The target is pyrroline-5-carboxylate reductase from Bacillota.

Target sequence: MAGRILFIGAGAMGGAILRGAVANRLVEPQAVYVLVKTEASAAAWREELNVNAGTELPDIKEISTVVWAVKPQVLPEVLPKLKNLSAGTICLSVAAGITLARLEKAIPQAIWYRAMPNTPVAVGAGLTALTAGTKGNETVTAKLSALFNAIGEAVVCSEVDLERLTAISGSGPGYAFVIMDTLADAGVRLGLTRKVAIKAAAYTLFGAGKMALDTETHPAVLRDQVTSPGGTTIAGIAKMEKEGLRSALQEGVIACYERSLELGKH

Starting nanobody, numbered sequentially along the chain: QVQLQESGGGLVQAGGSLRLSCTTSGFTEIIAFLSWFRQAPGEEREFVGRIWKKTGFTRYADSVKGRFTISRDNAKNTFYLQMNSLKTEDTAVYYCAAFGPGFRSAYWGQGTQVTVSS

Co-folded model of the target and the binder:
């Protein structure tokens, strides 16, 4: 990425993007500016990445890209502080529920994008939904896609679909960790050590995901292929379905989606 | 001293194949994943593919899916990029890189030139 890039916020998600961008040499550390709330955080980022981290806004006239990585509740407070960004500055928001329309109203001269990465970007296995605002173009889309393709998979989509994908891939690691912990607890009830049960659960979810991605086979077919007549797998699946597994997952995703829309109304 | 050394670059005709090697040595830190990147003149660096060291899971950029394959030989501390069905747009300097967990450390090779002629 050419030019200077400013990260506003560097929490869990902003920090993962920042580390990924520097480590994959998508940006030079000396071209990176990081605005955080505390000097302790700023010092930590300077030490780790050799970037220009601080608690004060840098000179914005030479900033070519701004990554807005603060919580949605904080974003309205910070947007006015950069209302004088140069026309054509690329602005990328990772804030859930804050629409392109609201962002463009706040700083209309910027080229706005929204991204919804997920926490597995920290291990290079993320999925990031990316959507362009009204001033978006193929050149900027390609640059931002290259950033997220280095730390996972970038999916360019409409803003409507970004909101929908957020409920799956954005929050999905949370659901997956609950499922993983639940499987591990079941293993412990059966007599496994906690360490072995967690490893078994993690490899099961990883292996299933890898099979689905590698084979591009419908998950219902993959599920059928691991069942035998009257076997243990079909007995387990039947019990989980009776207990409402399918509804619990669907309704959880819908609740997450509806909550994302509520955050966007303010 | 951590070192990554690429080899196997060269000139190849479109439709041909080439295999790049990256030999790794000197690591005192845990390395979580290994990657290939490429950069053509005047263009930005592009992710090509990645392999997770512990699991062997691989991921590829869409532009190379189905044509490029990453593999490893742990006994030789080497990982490979097999490039098949090469196109002129695959012409670039190819770099290997190694990353610690969470991208908290990164090590890069010097690169090897691949040129695909029509």
């Amino acid at each position: 990425m050419a030019g200077r890039i400013l990260f506003i916020g560097a929490g869990a998600m902003g920090g993962a993007i920042l580390r990924g961008a520097v480590a994959n040499r998508l940006v030079e550390p000396q071209a990176v500016y990081v605005l955080v709330k505390t000097e302790a955080s700023a010092a930590a980022w300077r030490e780790e990445l050799n970037v220009n981290a601080g608690t004060e806004l840098p000179d914005i006239k030479e900033i070519s890209t701004v990554v807005w990585a603060v919580k949605p509740q904080v974003l309205p407070e910070v947007l006015p502080k950069l209302k004088n960004l140069s026309a054509g500055t690329i602005c990328l928001s990772v804030a859930a529920g804050i629409t392109l329309a609201r962002l463009e109203k706040a700083i209309p001269q910027a080229i706005w994008y929204r991204a919804m990465p997920n926490t597995p970007v920290a291990v290079g296995a993320g999925l990031t939904a990316l959507t362009a605002g009204t001033k978006g173009n193929e050149t900027v889309t390609a640059k931002l896609s290259a950033l997220f393709n280095a730390i996972g998979e970038a999916v360019v989509c409409s803003e409507v679909d970004l909101e929908r994908l957020t409920a799956i891939s954005g929050s999905g690691p949370g659901y997956a960790f609950v499922i993983m912990d639940t499987l591990a607890d079941a293993g412990v009830r059966l007599g496994l050590t906690r360490k072995v049960a967690i490893k078994a659960a993690a490899y099961t979810l990883f292996g299933a995901g890898k099979m689905a991605l590698d084979t591009e086979t419908h998950p219902a077919v993959l599920r059928d292929q691991v069942t035998s007549p009257g076997g243990t797998t079909i007995a387990g699946i039947a019990k989980m379905e009776k207990e409402g597994l399918r509804s619990a997952l669907q309704e959880g995703v819908i609740a997450c989606y509806e909550r994302s829309l509520e955050l966007g109304k303010h | 001293q951590v070192q990554l050394q690429e080899s196997g670059g060269g000139l190849v005709q479109a439709g041909g194949s080439l295999r790049l090697s990256c030999t790794t040595s000197g690591f005192t830190e845990i390395i979580a994943f290994l990657s290939w990147f490429r950069q053509a003149p005047g263009e930005e660096r592009e992710f090509v593919g990645r392999i997770w060291k512990k699991t062997g899971f691989t991921r590829y950029a869409d532009s190379v899916k189905g044509r490029f394959t990453i593999s490893r030989d742990n006994a030789k501390n080497t990982f490979y990029l097999q490039m098949n069905s090469l196109k002129t747009e695959d012409t670039a300097v190819y770099y290997c890189a190694a990353f610690g967990p969470g991208f908290r450390s990164a090590y890069w090779g010097q690169g090897t030139q691949v040129t695909v002629s029509s």

All structures and binding effects described here are computed, and none is measured.

## Candidate 1: Gly102Met and Ala106Ile

In the binder's CDR3, Gly102 grazes target Arg19 and Ala122, while Ala106 rests on target Ala23. Introduced into the starting design, Gly102Met and Ala106Ile produce a large loss in predicted binding. No reliable bound arrangement emerges, and neither swap can be blamed alone. Both are dropped.

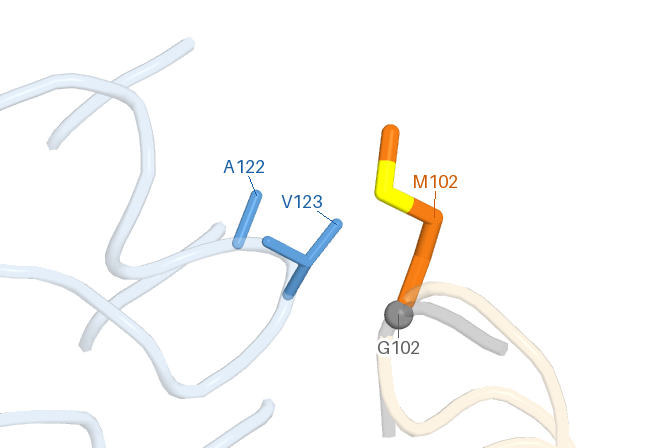
Gly102Met near target Ala122 and Val123, with the old side chain gray, the new one orange and target residues blue. Only one of the repeated predictions is pictured each time, with dashes for its possible hydrogen bonds; the text follows the consensus of the predictions, so the two can differ.

## Candidate 2: Phe103Gly

Phe103 in CDR3 lies against target Arg19, Gly20, Ala23, Ala122, Gly124 and Ile151. What Phe103Gly does to predicted binding is weaken it greatly. The binder cannot be placed with confidence, probably because losing the whole side chain leaves this largely nonpolar patch uncovered. Phe103 stays.

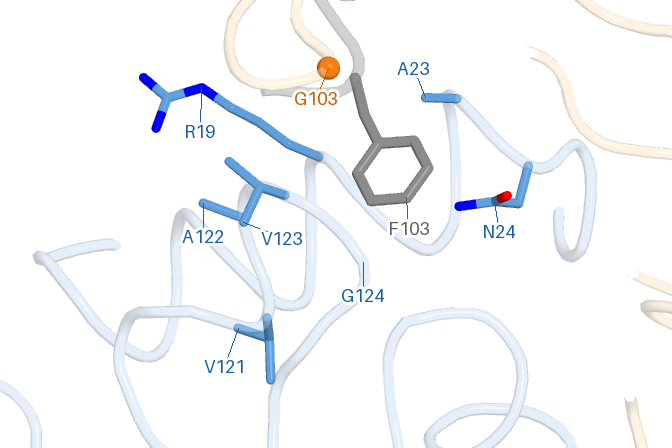
Phe103Gly among target Arg19, Ala23, Asn24 and Val121 through Gly124.

## Candidate 3: Thr55Val

Thr55 in CDR2 touches target Tyr203 and Phe206. What Thr55Val produces is essentially unaltered predicted binding. The similarly shaped valine meets both rings, suggesting that threonine's hydroxyl matters little here. Binder Trp52 loses its packing against target Val123, and the swap is not kept.

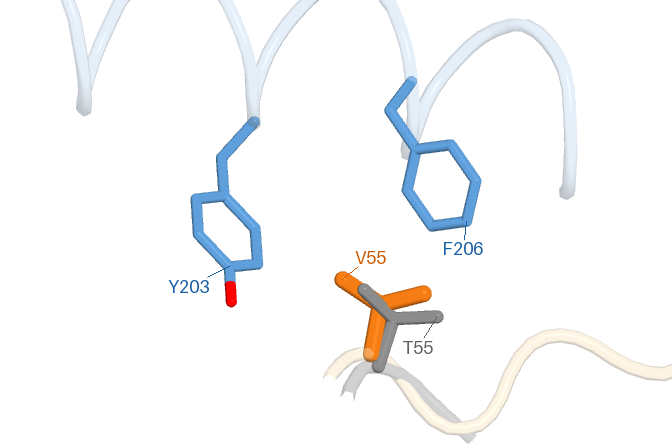
Thr55Val beside target Tyr203 and Phe206.

## Candidate 4: Gly102Tyr

Binder Gly102 has no side chain and only brushes target Arg19 and Ala122. Against the starting design, Gly102Tyr is predicted to make a better binder. Tyrosine settles on target Ala122 and Val123, and covering these nonpolar residues likely outweighs the packing that binder Trp52 loses on that valine. This becomes the best design so far.

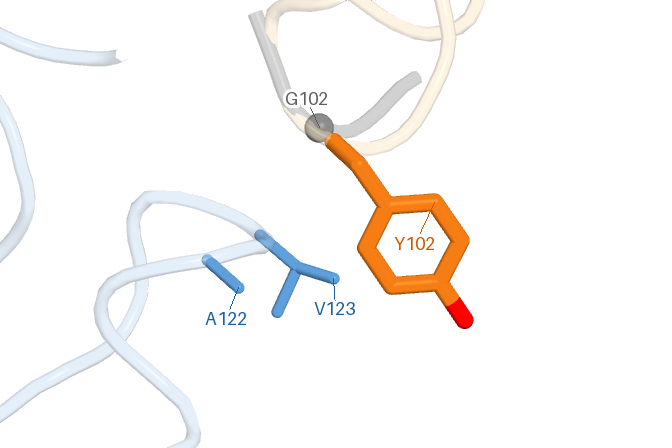
Gly102Tyr beside target Ala122 and Val123.

## Candidate 5: Ala106Phe

Binder Ala106 sits against Ala23 on a target helix. With Ala106Phe, predicted binding remains about level with the best design so far. The ring touches the same alanine and finds no other partner, so its bulk appears tolerated but unproductive. Ala106 is retained.

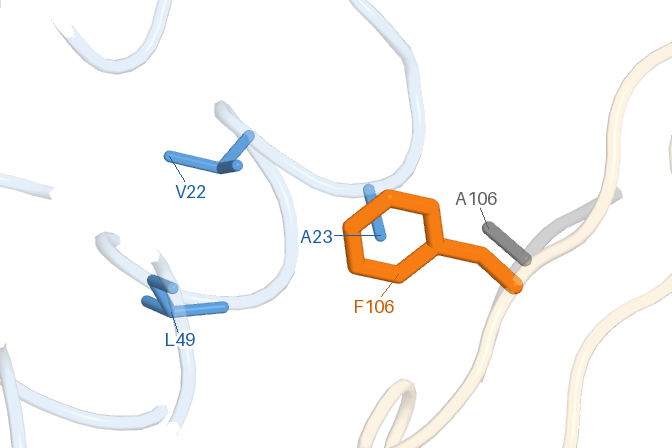
Ala106Phe near target Val22, Ala23 and Leu49.

## Candidate 6: Trp52Met

Trp52 in CDR2 covers the target loop at Gly124 and Ala125. Introduced into the best design so far, Trp52Met produces a loss in predicted binding. Methionine only skims target Val123, suggesting that a thin, flexible chain cannot replace a broad ring against this loop. Trp52 stays.

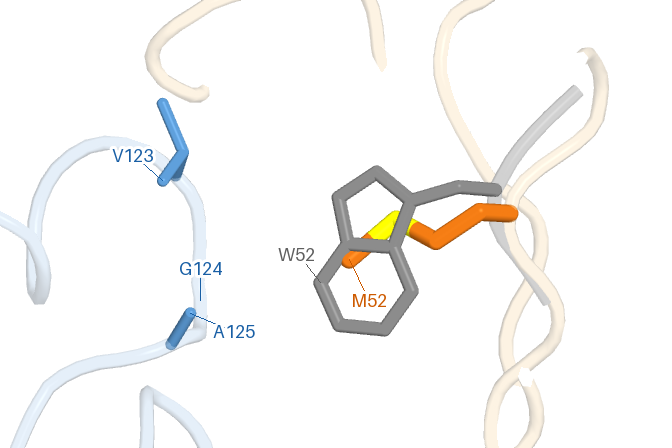
Trp52Met beside target Val123, Gly124 and Ala125.

## Candidate 7: Phe99Ile and Ala106Leu

In CDR3, Phe99 contacts target Ala23 and Asn24, and Ala106 shares that alanine. What Phe99Ile and Ala106Leu do to modelled binding is weaken it severely. No dependable complex results. The branched chains may fit poorly against the helix, but their effects cannot be separated, and both are discarded.

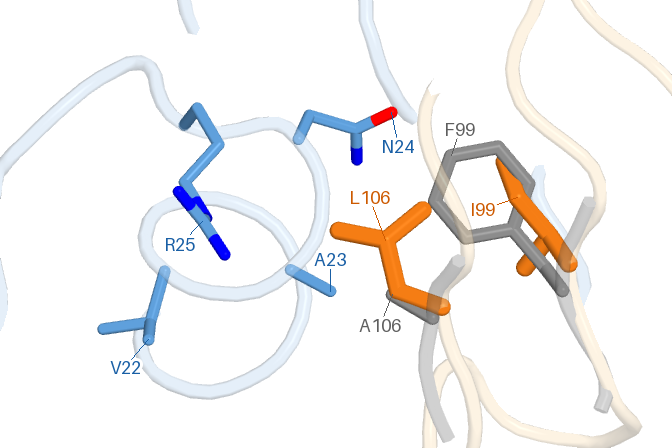
Phe99Ile and Ala106Leu near target Val22, Ala23, Asn24 and Arg25.

## Candidate 8: Phe99Tyr

Binder Phe99 leans on target Ala23 and Asn24 but offers the asparagine's amide no polar partner. What Phe99Tyr produces is tighter predicted binding. Tyrosine keeps both contacts and adds a hydrogen bond to that asparagine, the likely source of the gain. Binder framework residue Phe37 also reaches target Ala150. Tyr99 is carried forward with Tyr102.

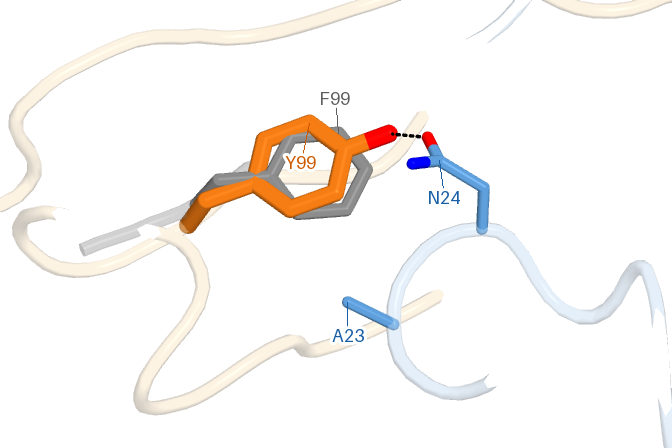
Phe99Tyr beside target Ala23 and Asn24.

## Candidate 9: Ala106Ile

Binder Ala106 still rests on target Ala23. Against the best design so far, Ala106Ile is predicted to make a far poorer binder. Isoleucine keeps that contact, but binder Phe37 leaves target Ala150, and binder Arg50 loses a hydrogen bond to the backbone of target Gly124. Since phenylalanine is tolerated, branching next to the backbone is a likelier cause than size. The swap is rejected.

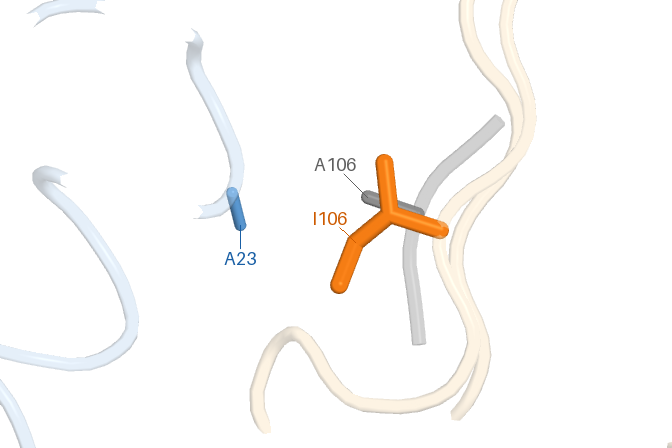
Ala106Ile beside target Ala23.

## Candidate 10: Thr55Ser and Phe103Ile

Binder Thr55 meets target Tyr203 and Phe206, while binder Phe103 spans target Arg19, Gly20, Ala23, Ala122, Gly124 and Ile151. With Thr55Ser and Phe103Ile, predicted binding improves on the best design so far.

Ser55 keeps only target Phe206. Ile103 lies against target Val123, and its backbone hydrogen-bonds to that of target Ala122. Binder Arg50 loses its hydrogen bond to target Asn24, and binder Tyr99 loses its packing on target Ala23 and Asn24. The backbone pairing may outweigh these losses, though neither swap is tested alone. Both are carried forward.

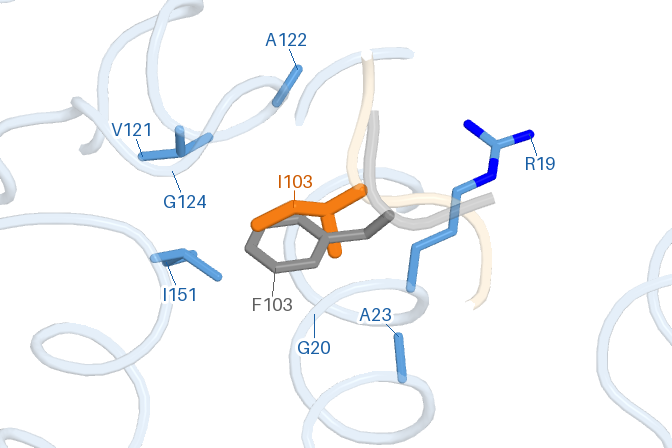
Phe103Ile among target Arg19, Gly20, Ala23, Ala122, Gly124 and Ile151.

## Candidate 11: Trp52Tyr and Arg104Gln

Binder Trp52 covers target Gly124 and Ala125. Arg104 in CDR3 forms a salt bridge with target Glu48 while touching the like-charged target Arg19. Introduced together, Trp52Tyr and Arg104Gln produce a loss in predicted binding.

Tyr52 hydrogen-bonds to the target backbone at Val123 and Gly124, Gln104 retains only target Arg19, and binder Ile103 gains packing on target Gly20 and Ala122. Losing the salt bridge, the tryptophan's packing or both may cost more than the new contacts and relieved repulsion return. Neither swap is kept.

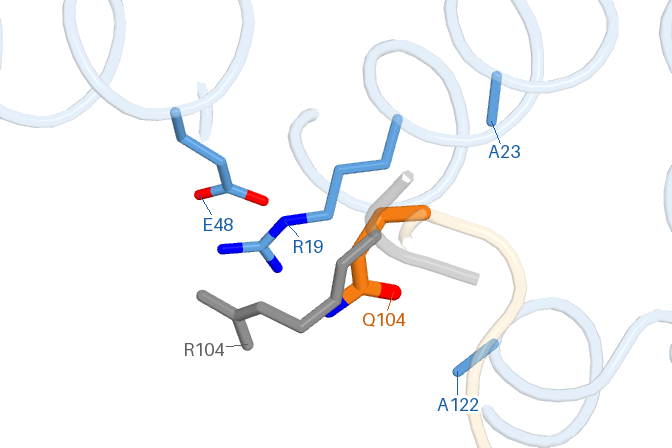
Arg104Gln near target Arg19, Ala23, Glu48 and Ala122.

## Candidate 12: Arg50Phe and Pro101Val

Arg50 in CDR2 hydrogen-bonds to the target backbone at Gly124 and Ala150, while Pro101 in CDR3 scarcely reaches target Val123. What Arg50Phe and Pro101Val do to predicted binding is weaken it sharply, leaving the binder's placement uncertain. Phenylalanine cannot donate those bonds, and removing proline may loosen the loop, so either could be responsible. Both are dropped.

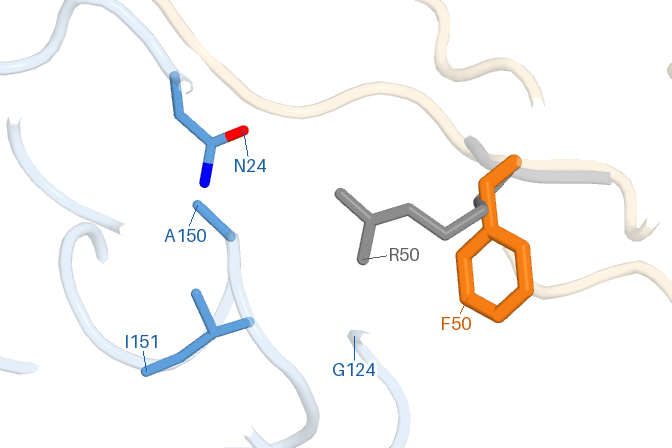
Arg50Phe, overlaid on the earlier design's pose, near target Asn24, Gly124, Ala150 and Ile151.

## Candidate 13: Ser55Val and Ile103Phe

Binder Ser55 touches target Phe206, and binder Ile103 engages target Ala122 and Val123. What Ser55Val and Ile103Phe produce is weaker predicted binding. Val55 adds target Tyr203, and binder Phe103, Arg50 and Tyr99 recover their earlier contacts, but the backbone bond to target Ala122 disappears. That bond may be worth more than wider packing, although binder position 55 could also contribute. Ser55 and Ile103 stay.

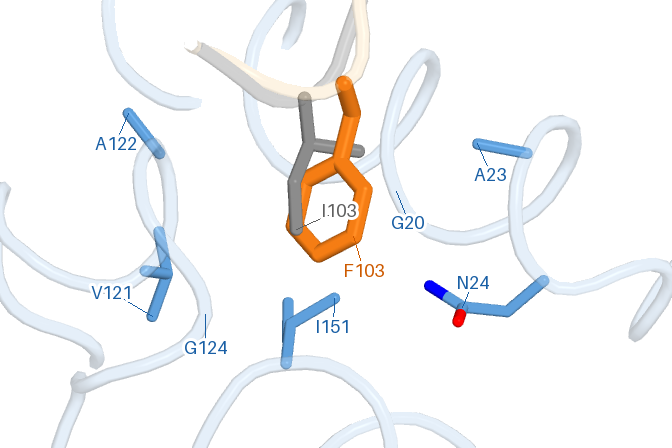
Ile103Phe among target Gly20, Ala23, Asn24, Ala122, Gly124 and Ile151.

## Candidate 14: Arg50Gly and Tyr102His

Binder Arg50 holds the backbone of target Gly124 and Ala150, and binder Tyr102 covers target Ala122 and Val123. Against the best design so far, Arg50Gly and Tyr102His are predicted to make a much poorer binder. No trustworthy complex emerges. Glycine removes the arginine's hydrogen bonds and histidine offers a smaller, more polar ring, so both may contribute. Neither is kept.

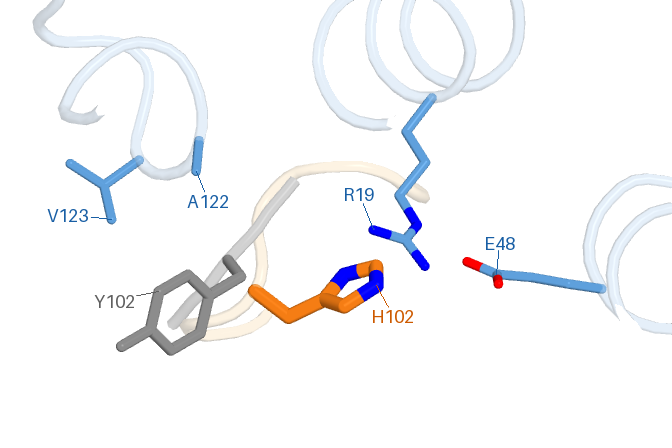
Tyr102His, overlaid on the earlier design's pose, near target Arg19, Glu48, Ala122 and Val123.

## The final design and the target's preferences

The best design overall is candidate 10, which carries Thr55Ser, Phe99Tyr, Gly102Tyr and Phe103Ile. It is predicted to bind far better than the start, with a confidently modelled interface.

Final sequence: QVQLQESGGGLVQAGGSLRLSCTTSGFTEIIAFLSWFRQAPGEEREFVGRIWKKSGFTRYADSVKGRFTISRDNAKNTFYLQMNSLKTEDTAVYYCAAYGPYIRSAYWGQGTQVTVSS

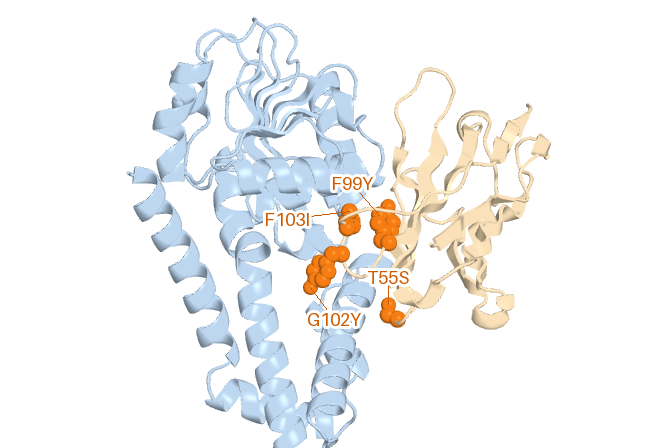
The final complex, with the target pale blue, the binder pale orange and side chains that differ from the start as orange spheres.

The predictions favor a binder that covers the target from Ala122 to Ala125 with broad rings, Tyr102 and Trp52, and offers target Asn24 a hydrogen bond through Tyr99. They also favor nonpolar Ile103 with small, polar Ser55, supported only as a pair. Binder Arg50, bonding to the target backbone, and Arg104, pairing with target Glu48, look worth keeping, though neither is changed alone. Other modelled contacts, including binder Phe33, Phe37, Phe47, Phe57, Arg59 and Trp108, remain untested.

On the binder, the predictions disfavor glycine at 103, methionine at 52 and isoleucine at 106, where alanine suffices. The pairing of Ile99 with Leu106 fares very poorly too, as do both candidates that replace Arg50.